Mutating a nanobody against a Streptococcus ThiS family protein

Target, the ThiS family protein: MKFKYLSKEVDYTTDNLESGINYLIEIDSEFKDTFLDKNGKLKWNCIIAKNGSILDFKRDNLAVVDIQPTDELFLMLQLSGG

Starting nanobody binder, numbered sequentially rather than by an antibody scheme: QVQLQESGGGLVQAGGSLRLSCAASGTTDGIFLAGWYRQAPGKERELVAGINSGGGTEYADSVKSRFTISRDNAKNTVYLQMNSLKPEDTAVYYCAAIFLGLPDKDYWGQGTQVTVSS

Computed backbone of the complex, before any changes:
Amino acid sequence: MKFKYLSKEVDYTTDNLESGINYLIEIDSEFKDTFLDKNGKLKWNCIIAKNGSILDFKRDNLAVVDIQPTDELFLMLQLSGG
Amino acid sequence: QVQLQESGGGLVQAGGSLRLSCAASGTTDGIFLAGWYRQAPGKERELVAGINSGGGTEYADSVKSRFTISRDNAKNTVYLQMNSLKPEDTAVYYCAAIFLGLPDKDYWGQGTQVTVSS
């Protein structure tokens, strides 16, 4: 699986979104500081695009997201206030 | 064309309540993210409250416990319940949204005036 964010690309073999996010938190403090709230959850305005389409996920339950190890995930923040 | 229309603004005395509505039209796509922003004269626009498709919410510290954001997916509408209003809440309130089928573009309403008198 390829994760794209903040003009970076990270490869990590997984079929589980929660595992992938936890890996990014571990290896990249900029990811953690940018995308996580004070409670250690993805920010309310975090969007994940799976292969170019918005992935509909629940911030509290990342394990039920439909992803495959071959997917490309692009993570971004939206609604930055105009 | 996709449009967001705010309503429910007006003049209210301090301690009063208002409910703002933001109705989306011109699309069959559901609202994925939505936020209420406000701008008072001479101030920067600020996030008041946000809500995502999973029900996650965010509030500005100045409105926490007094304001509640909610959504009605069947009406493609977002609400802001504003209780215990204060003169410092006086501003133009804007709705903004991202739609599932339109991920690269944020949409903004024209705004609704809220005026809280002392």

All structures and binding outcomes here are computed predictions, not measurements.

Trial 1. The G35R+P103A variant is predicted to bind far worse than the baseline, the best design so far and here the starting nanobody. G35 in CDR1 grazes the target's L79, and P103 in CDR3 rests against the target's I54. The variant has no reliable docked position. Arginine may crowd a spot that held no side chain, or losing proline may loosen CDR3; the trial cannot separate these effects.

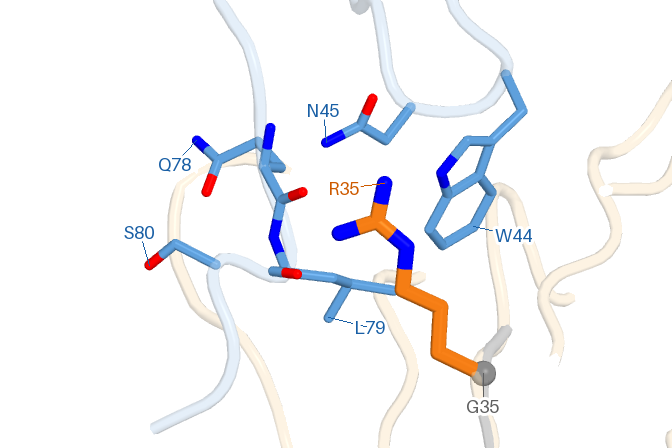
G35R overlaid on the baseline pose near target W44, Q78 and L79, with the old side chain gray, the new one orange and target residues blue. Here and below, any dashes link polar atoms that lie close in one sampled model; the text goes by what most predictions agree on, which may be fewer bonds.

Trial 2. Once G50N is made, the binder is expected to grip the target much more loosely than the baseline does. G50 in CDR2 only brushes the target's W44, and with asparagine no convincing complex forms. A glycine with little contact can still matter, perhaps by leaving room for the tryptophan ring.

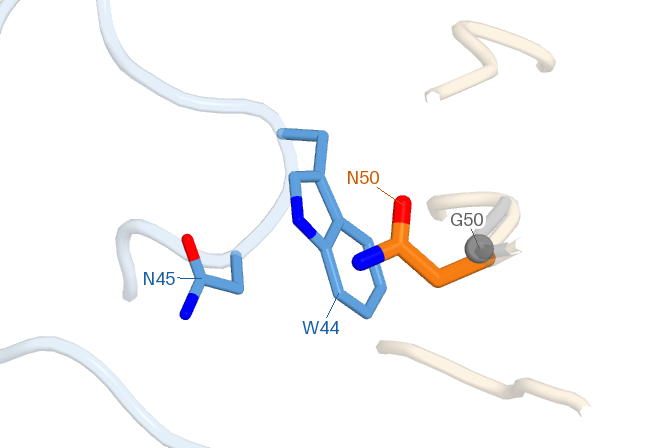
G50N overlaid on the baseline pose, beside target W44 and N45.

Trial 3. Introduced into the baseline, G50R produces a large loss in predicted binding. Arginine is long and flexible enough that it might reach out toward solvent, yet the binding mode again becomes uncertain. Space beside the target's W44 is probably scarce.

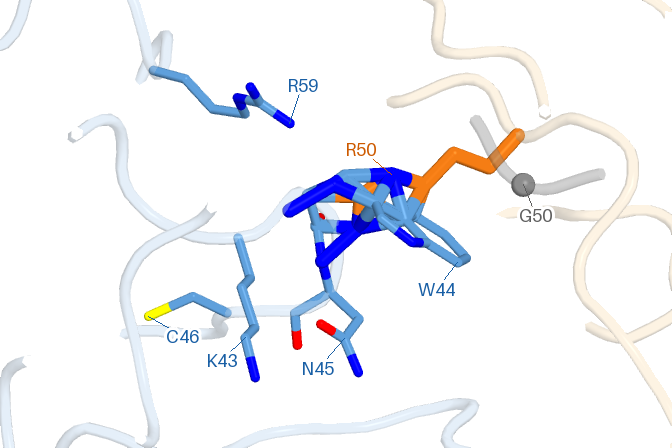
G50R with target K43, W44, N45 and R59.

Trial 4. L33S+I98M+L100F leaves the nanobody a much weaker predicted binder. L33 in CDR1 lies against the target's W44, N45 and I47. In CDR3, I98 meets the target's Q78 and L79, while L100 skims its I54. Serine gives up nonpolar surface as the other substitutions reshape CDR3, but with no dependable pose, none can be singled out.

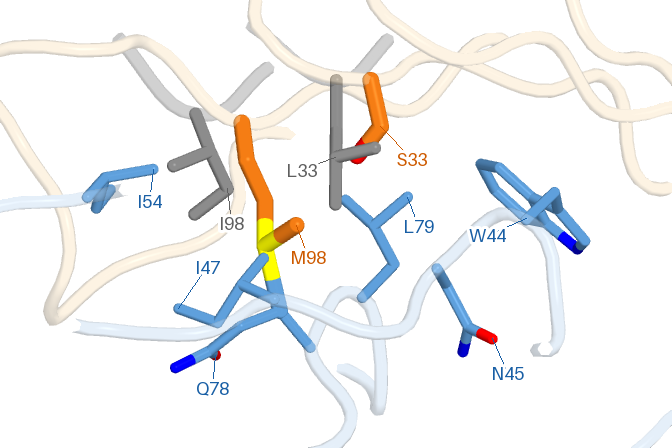
L33S and I98M among target W44, N45, I47, I54, Q78 and L79.

Trial 5. For predicted binding, F32K+L33V is strongly detrimental. The baseline's F32 covers the target's I47, I54 and D56, next to the contacts made by L33. The variant finds no settled placement. A charged lysine is plausibly a poor substitute for an aromatic ring against two isoleucines, although valine's share cannot be judged from this pair.

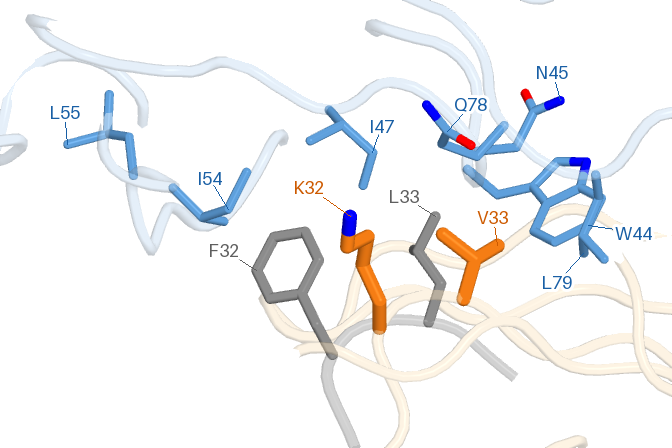
F32K and L33V near target W44, I47, I54 and L79.

Trial 6. N52E is computed to be roughly neutral for binding. N52 in CDR2 hydrogen-bonds to the backbone of the target's W44. Glutamate gives that up, and instead lies against the target's R59 and forms a salt bridge with it. One polar interaction seems to pay for the other, and the baseline keeps N52.

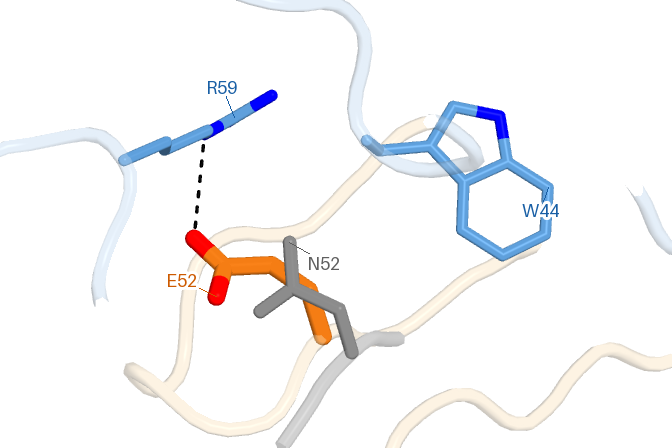
N52E with target W44 and R59.

Trial 7. The G50M variant falls far short of the baseline in predicted binding. Methionine is nonpolar and often sits well against tryptophan, but here, beside the target's W44, it yields no trustworthy complex. This suggests that the difficulty at binder position 50 is size more than polarity.

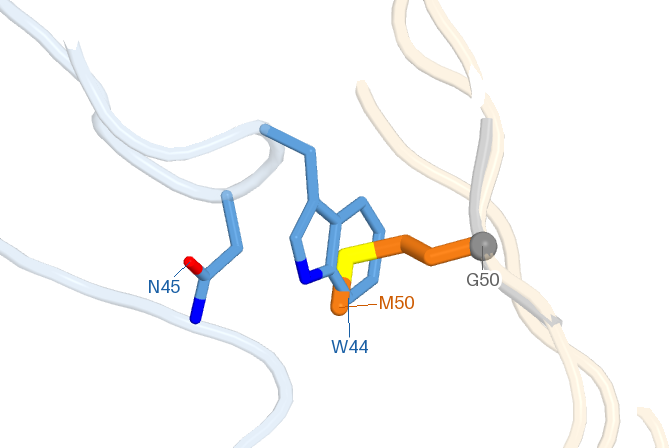
G50M overlaid on the baseline pose, beside target W44 and N45.

Trial 8. With G50P, the binder is expected to hold the target more loosely than the baseline does. The drop is smaller than with the earlier replacements, though the pose is still uncertain. Proline is compact, but it adds atoms near the target's W44 and restricts a backbone that glycine leaves free.

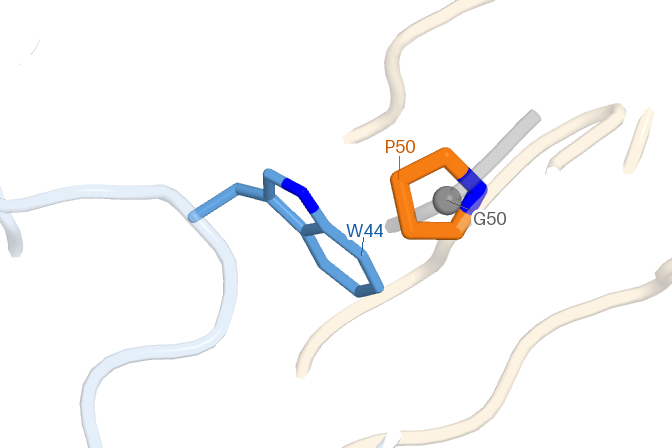
G50P next to target W44.

Trial 9. A97V produces essentially no net change in predicted binding. Alanine at the base of CDR3 makes only glancing contact with the target's L79, and so does valine. The extra methyl groups are tolerated but find nothing new to touch, and A97 stays.

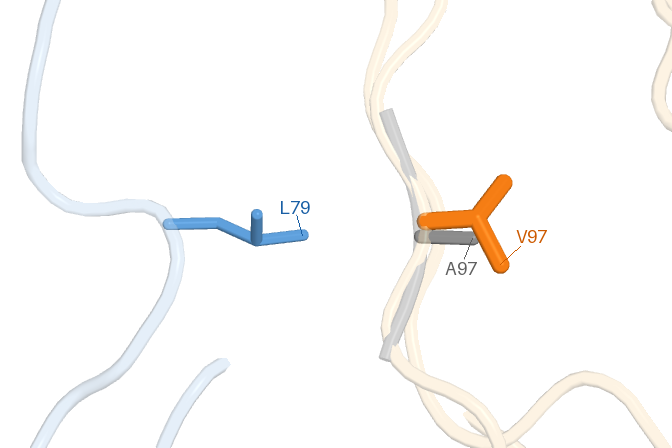
A97V next to target L79.

Trial 10. S53I+G56D+I98Q makes the nanobody a stronger predicted binder. In CDR2, I53 trades serine's hydrogen bond to the target's D56 for packing against it. The binder's position 56, previously without steady contact, now lies along the target's K58 and R59 and hydrogen-bonds to the R59 backbone; an acid plausibly suits this basic stretch. In CDR3, Q98 adds a hydrogen bond to the target's Q78 but loses isoleucine's packing on L79.

Elsewhere, the binder's L33 reaches the target's Q78 and L79, and the binder's G54 backbone bonds to target K58. The binder's K64 no longer sits close to the like-charged target K38, and P103 leaves target I54. The credit belongs to the three mutations jointly, and all enter the baseline.

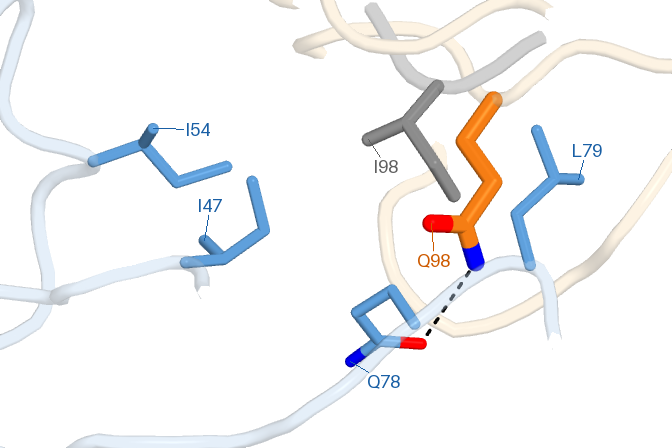
I98Q with target I47, I54, Q78 and L79.

Trial 11. For predicted binding, L33V is beneficial. Leucine touches the target's W44, N45, I47, Q78 and L79, whereas valine keeps only W44 and L79. The framework residues Y37 and W108 also lose contact with the target's G81. These losses do not explain a gain, though the shorter side chain may let the surfaces seat more comfortably. V33 is carried forward. Its benefit here points toward F32K as the problem in trial 5, although the background differs.

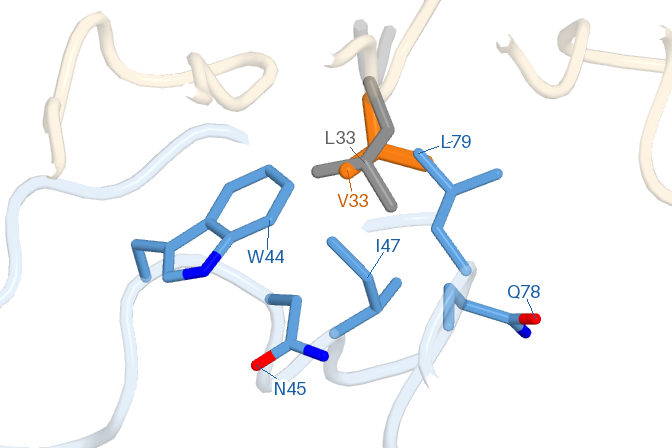
L33V among target W44, N45, I47, Q78 and L79.

Trial 12. G35D+I51R+L100V is highly unfavorable for modelled binding. In the baseline, G35 and I51 lightly touch the target's L79 and W44 respectively, and L100 now packs against its I54. The variant cannot be placed with confidence. Putting charges beside nonpolar residues may be costly, and so may shortening L100. As in trial 1, the effect of replacing G35 is not isolated.

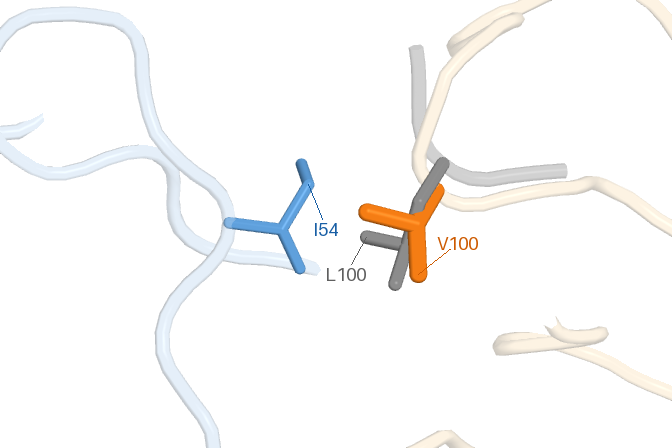
L100V overlaid on the baseline pose, beside target I54.

Trial 13. The I51V+T57I+A97I variant is predicted to underperform the baseline by a wide margin. The mutated sites keep their contacts: V51 brushes the target's W44, I57 retains a backbone hydrogen bond to its R59, and I97 grazes its L79. The losses appear elsewhere, as the binder's I53, L100 and W108 come away from the target's D56, I54 and G82 respectively. Conservative-looking changes may together shift the loops enough to disturb other contacts.

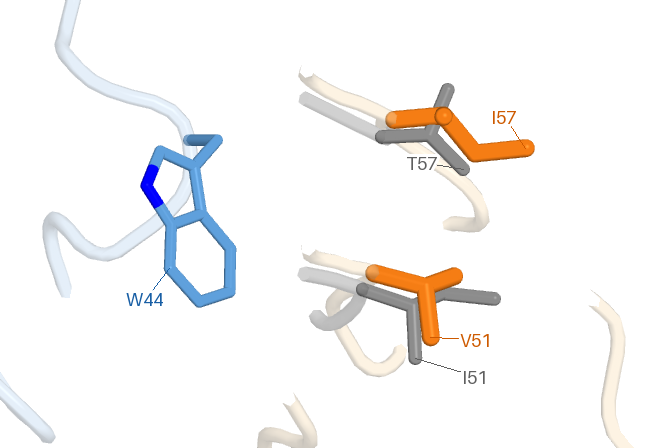
I51V and T57I with target W44.

Trial 14. Once V33W+N52W is made, the expected grip on the target is far looser than the baseline's. V33 packs against the target's W44 and L79, and N52 bonds to the W44 backbone. With tryptophan at both sites, no credible pose emerges. Two bulky rings probably overfill the space around W44, though either alone might be responsible.

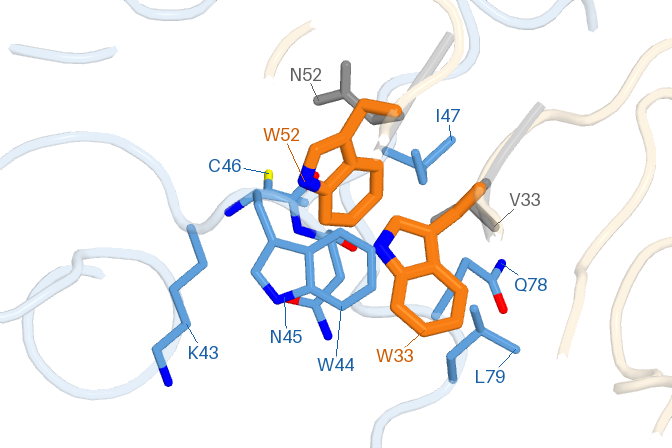
V33W and N52W overlaid on the baseline pose, near target W44, N45, I47 and L79.

Trial 15. F32M+G50S+D106F produces a steep loss in predicted binding, with no well-defined complex. It removes the ring that covers the target's I47 and I54, adds a side chain beside its W44, and puts a bulky group where CDR3's D106 meets its L79. Earlier results make G50S a suspect, but this trial does not test it alone.

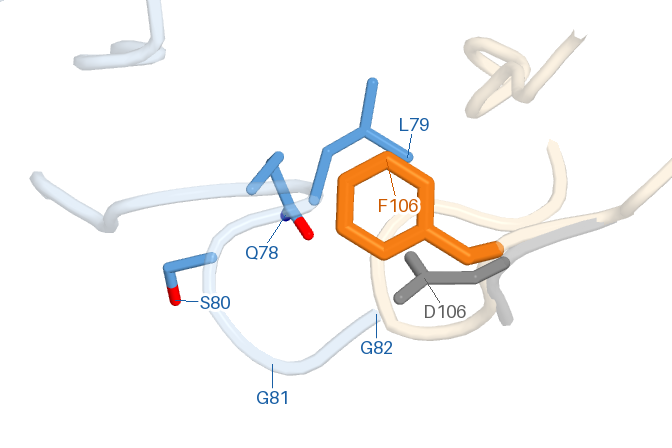
D106F overlaid on the baseline pose, near target Q78, L79, S80, G81 and G82.

Trial 16. G54Y+T57S leaves the nanobody a far weaker binder in the model. Both CDR2 residues originally make backbone hydrogen bonds, G54 to the target's K58 and T57 to its R59, and both bonds disappear. Y54 instead bonds to the target's L55 backbone and leans on its D56, while S57 hardly reaches R59. The binder's V33, I53 and D56 also lose packing on the target's W44, D56 and K58 respectively. The new tyrosine contacts apparently cannot make up for a displaced loop.

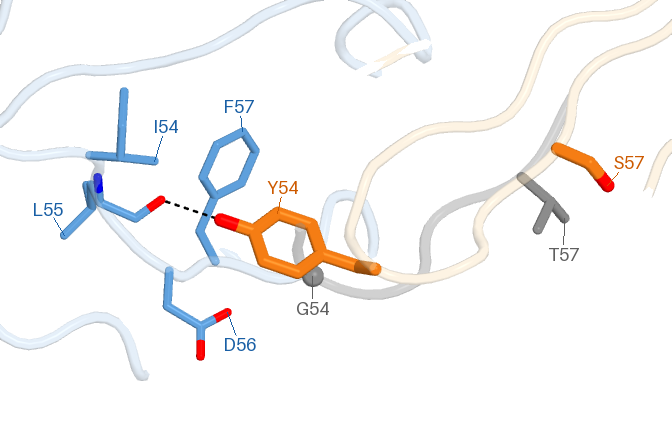
G54Y and T57S near target I54, L55, D56 and F57.

Trial 17. For computed binding, E58D+D106A is beneficial. E58 in CDR2 packs against the target's W44 and forms a salt bridge with its R59, but also sits near its negatively charged D37. The shorter aspartate keeps the W44 contact and drops both charge interactions. In CDR3, A106 largely withdraws from the target's L79, while the binder's Q98 gains packing on L79 and a hydrogen bond to its backbone. Less repulsion, more room for Q98, or both could explain the gain. The pair joins the baseline.

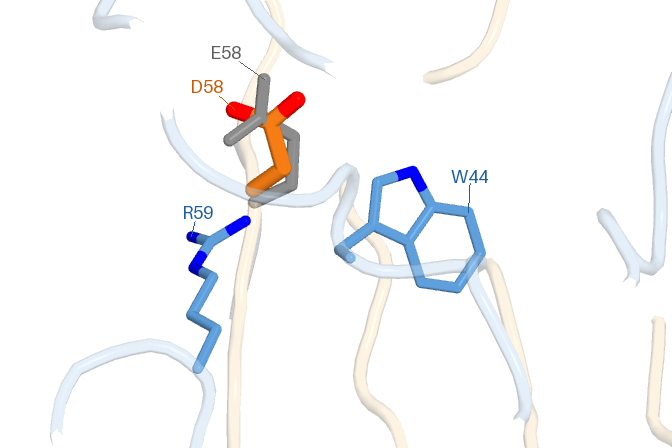
E58D with target W44 and R59.

Trial 18. G50D is strongly unfavorable for predicted binding. Where glycine just touches the target's W44, aspartate brings both bulk and charge, and the pose becomes unreliable. Even in the improved baseline, this position appears to lack room for a side chain.

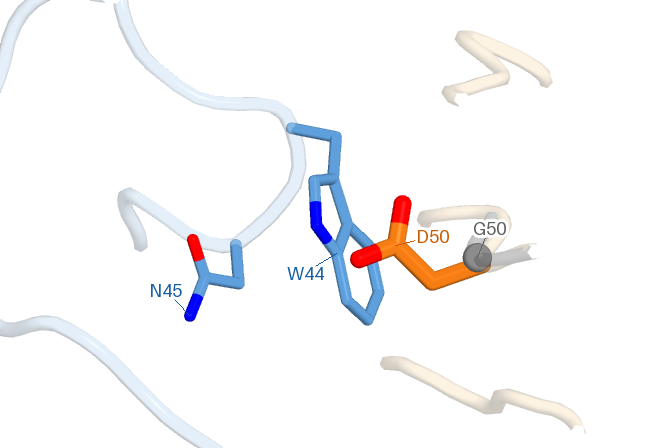
G50D overlaid on the baseline pose, beside target W44 and N45.

The best design is the one from trial 17, carrying L33V+S53I+G56D+E58D+I98Q+D106A. It is predicted to bind far better than the starting nanobody, and its interface is modelled with confidence.

Final sequence: QVQLQESGGGLVQAGGSLRLSCAASGTTDGIFVAGWYRQAPGKERELVAGINIGGDTDYADSVKSRFTISRDNAKNTVYLQMNSLKPEDTAVYYCAAQFLGLPDKAYWGQGTQVTVSS

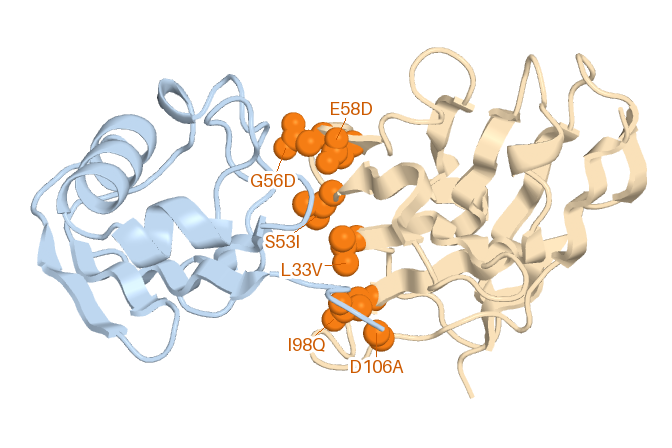
The final complex, with the target pale blue, the binder pale orange and side chains that differ from the start shown as orange spheres.

The predictions favor a close, uncrowded fit around the target's W44. The binder's V33, framework L47 and D58 pack against it, N52 bonds to its backbone, and glycine appears to be needed at 50. Valine beats leucine at 33, and glutamate is an even exchange at 52. The target's I47 and I54 are met by nonpolar side chains, with F32 covering both and I53 and L100 adding contact on I54.

Along the target's K58 and R59, the favored CDR2 makes hydrogen bonds through the backbones of G54 and T57 and through an aspartate at 56. At the target's Q78 and L79, the favored arrangement is a hydrogen-bonding glutamine at 98, a small residue at 106 and framework Y37 bonded to the L79 backbone. Several of these preferences come from combined mutations, so they are best kept as sets.

The predictions argue most clearly against replacing G50. Less directly, they argue against charges at binder positions 32, 35 and 51, large rings at 33, 52 and 54, and a long acidic side chain near the target's D37. Extra contacts or salt bridges do not by themselves improve predicted binding, and shortening a side chain can help when the backbone hydrogen bonds and main nonpolar contacts survive.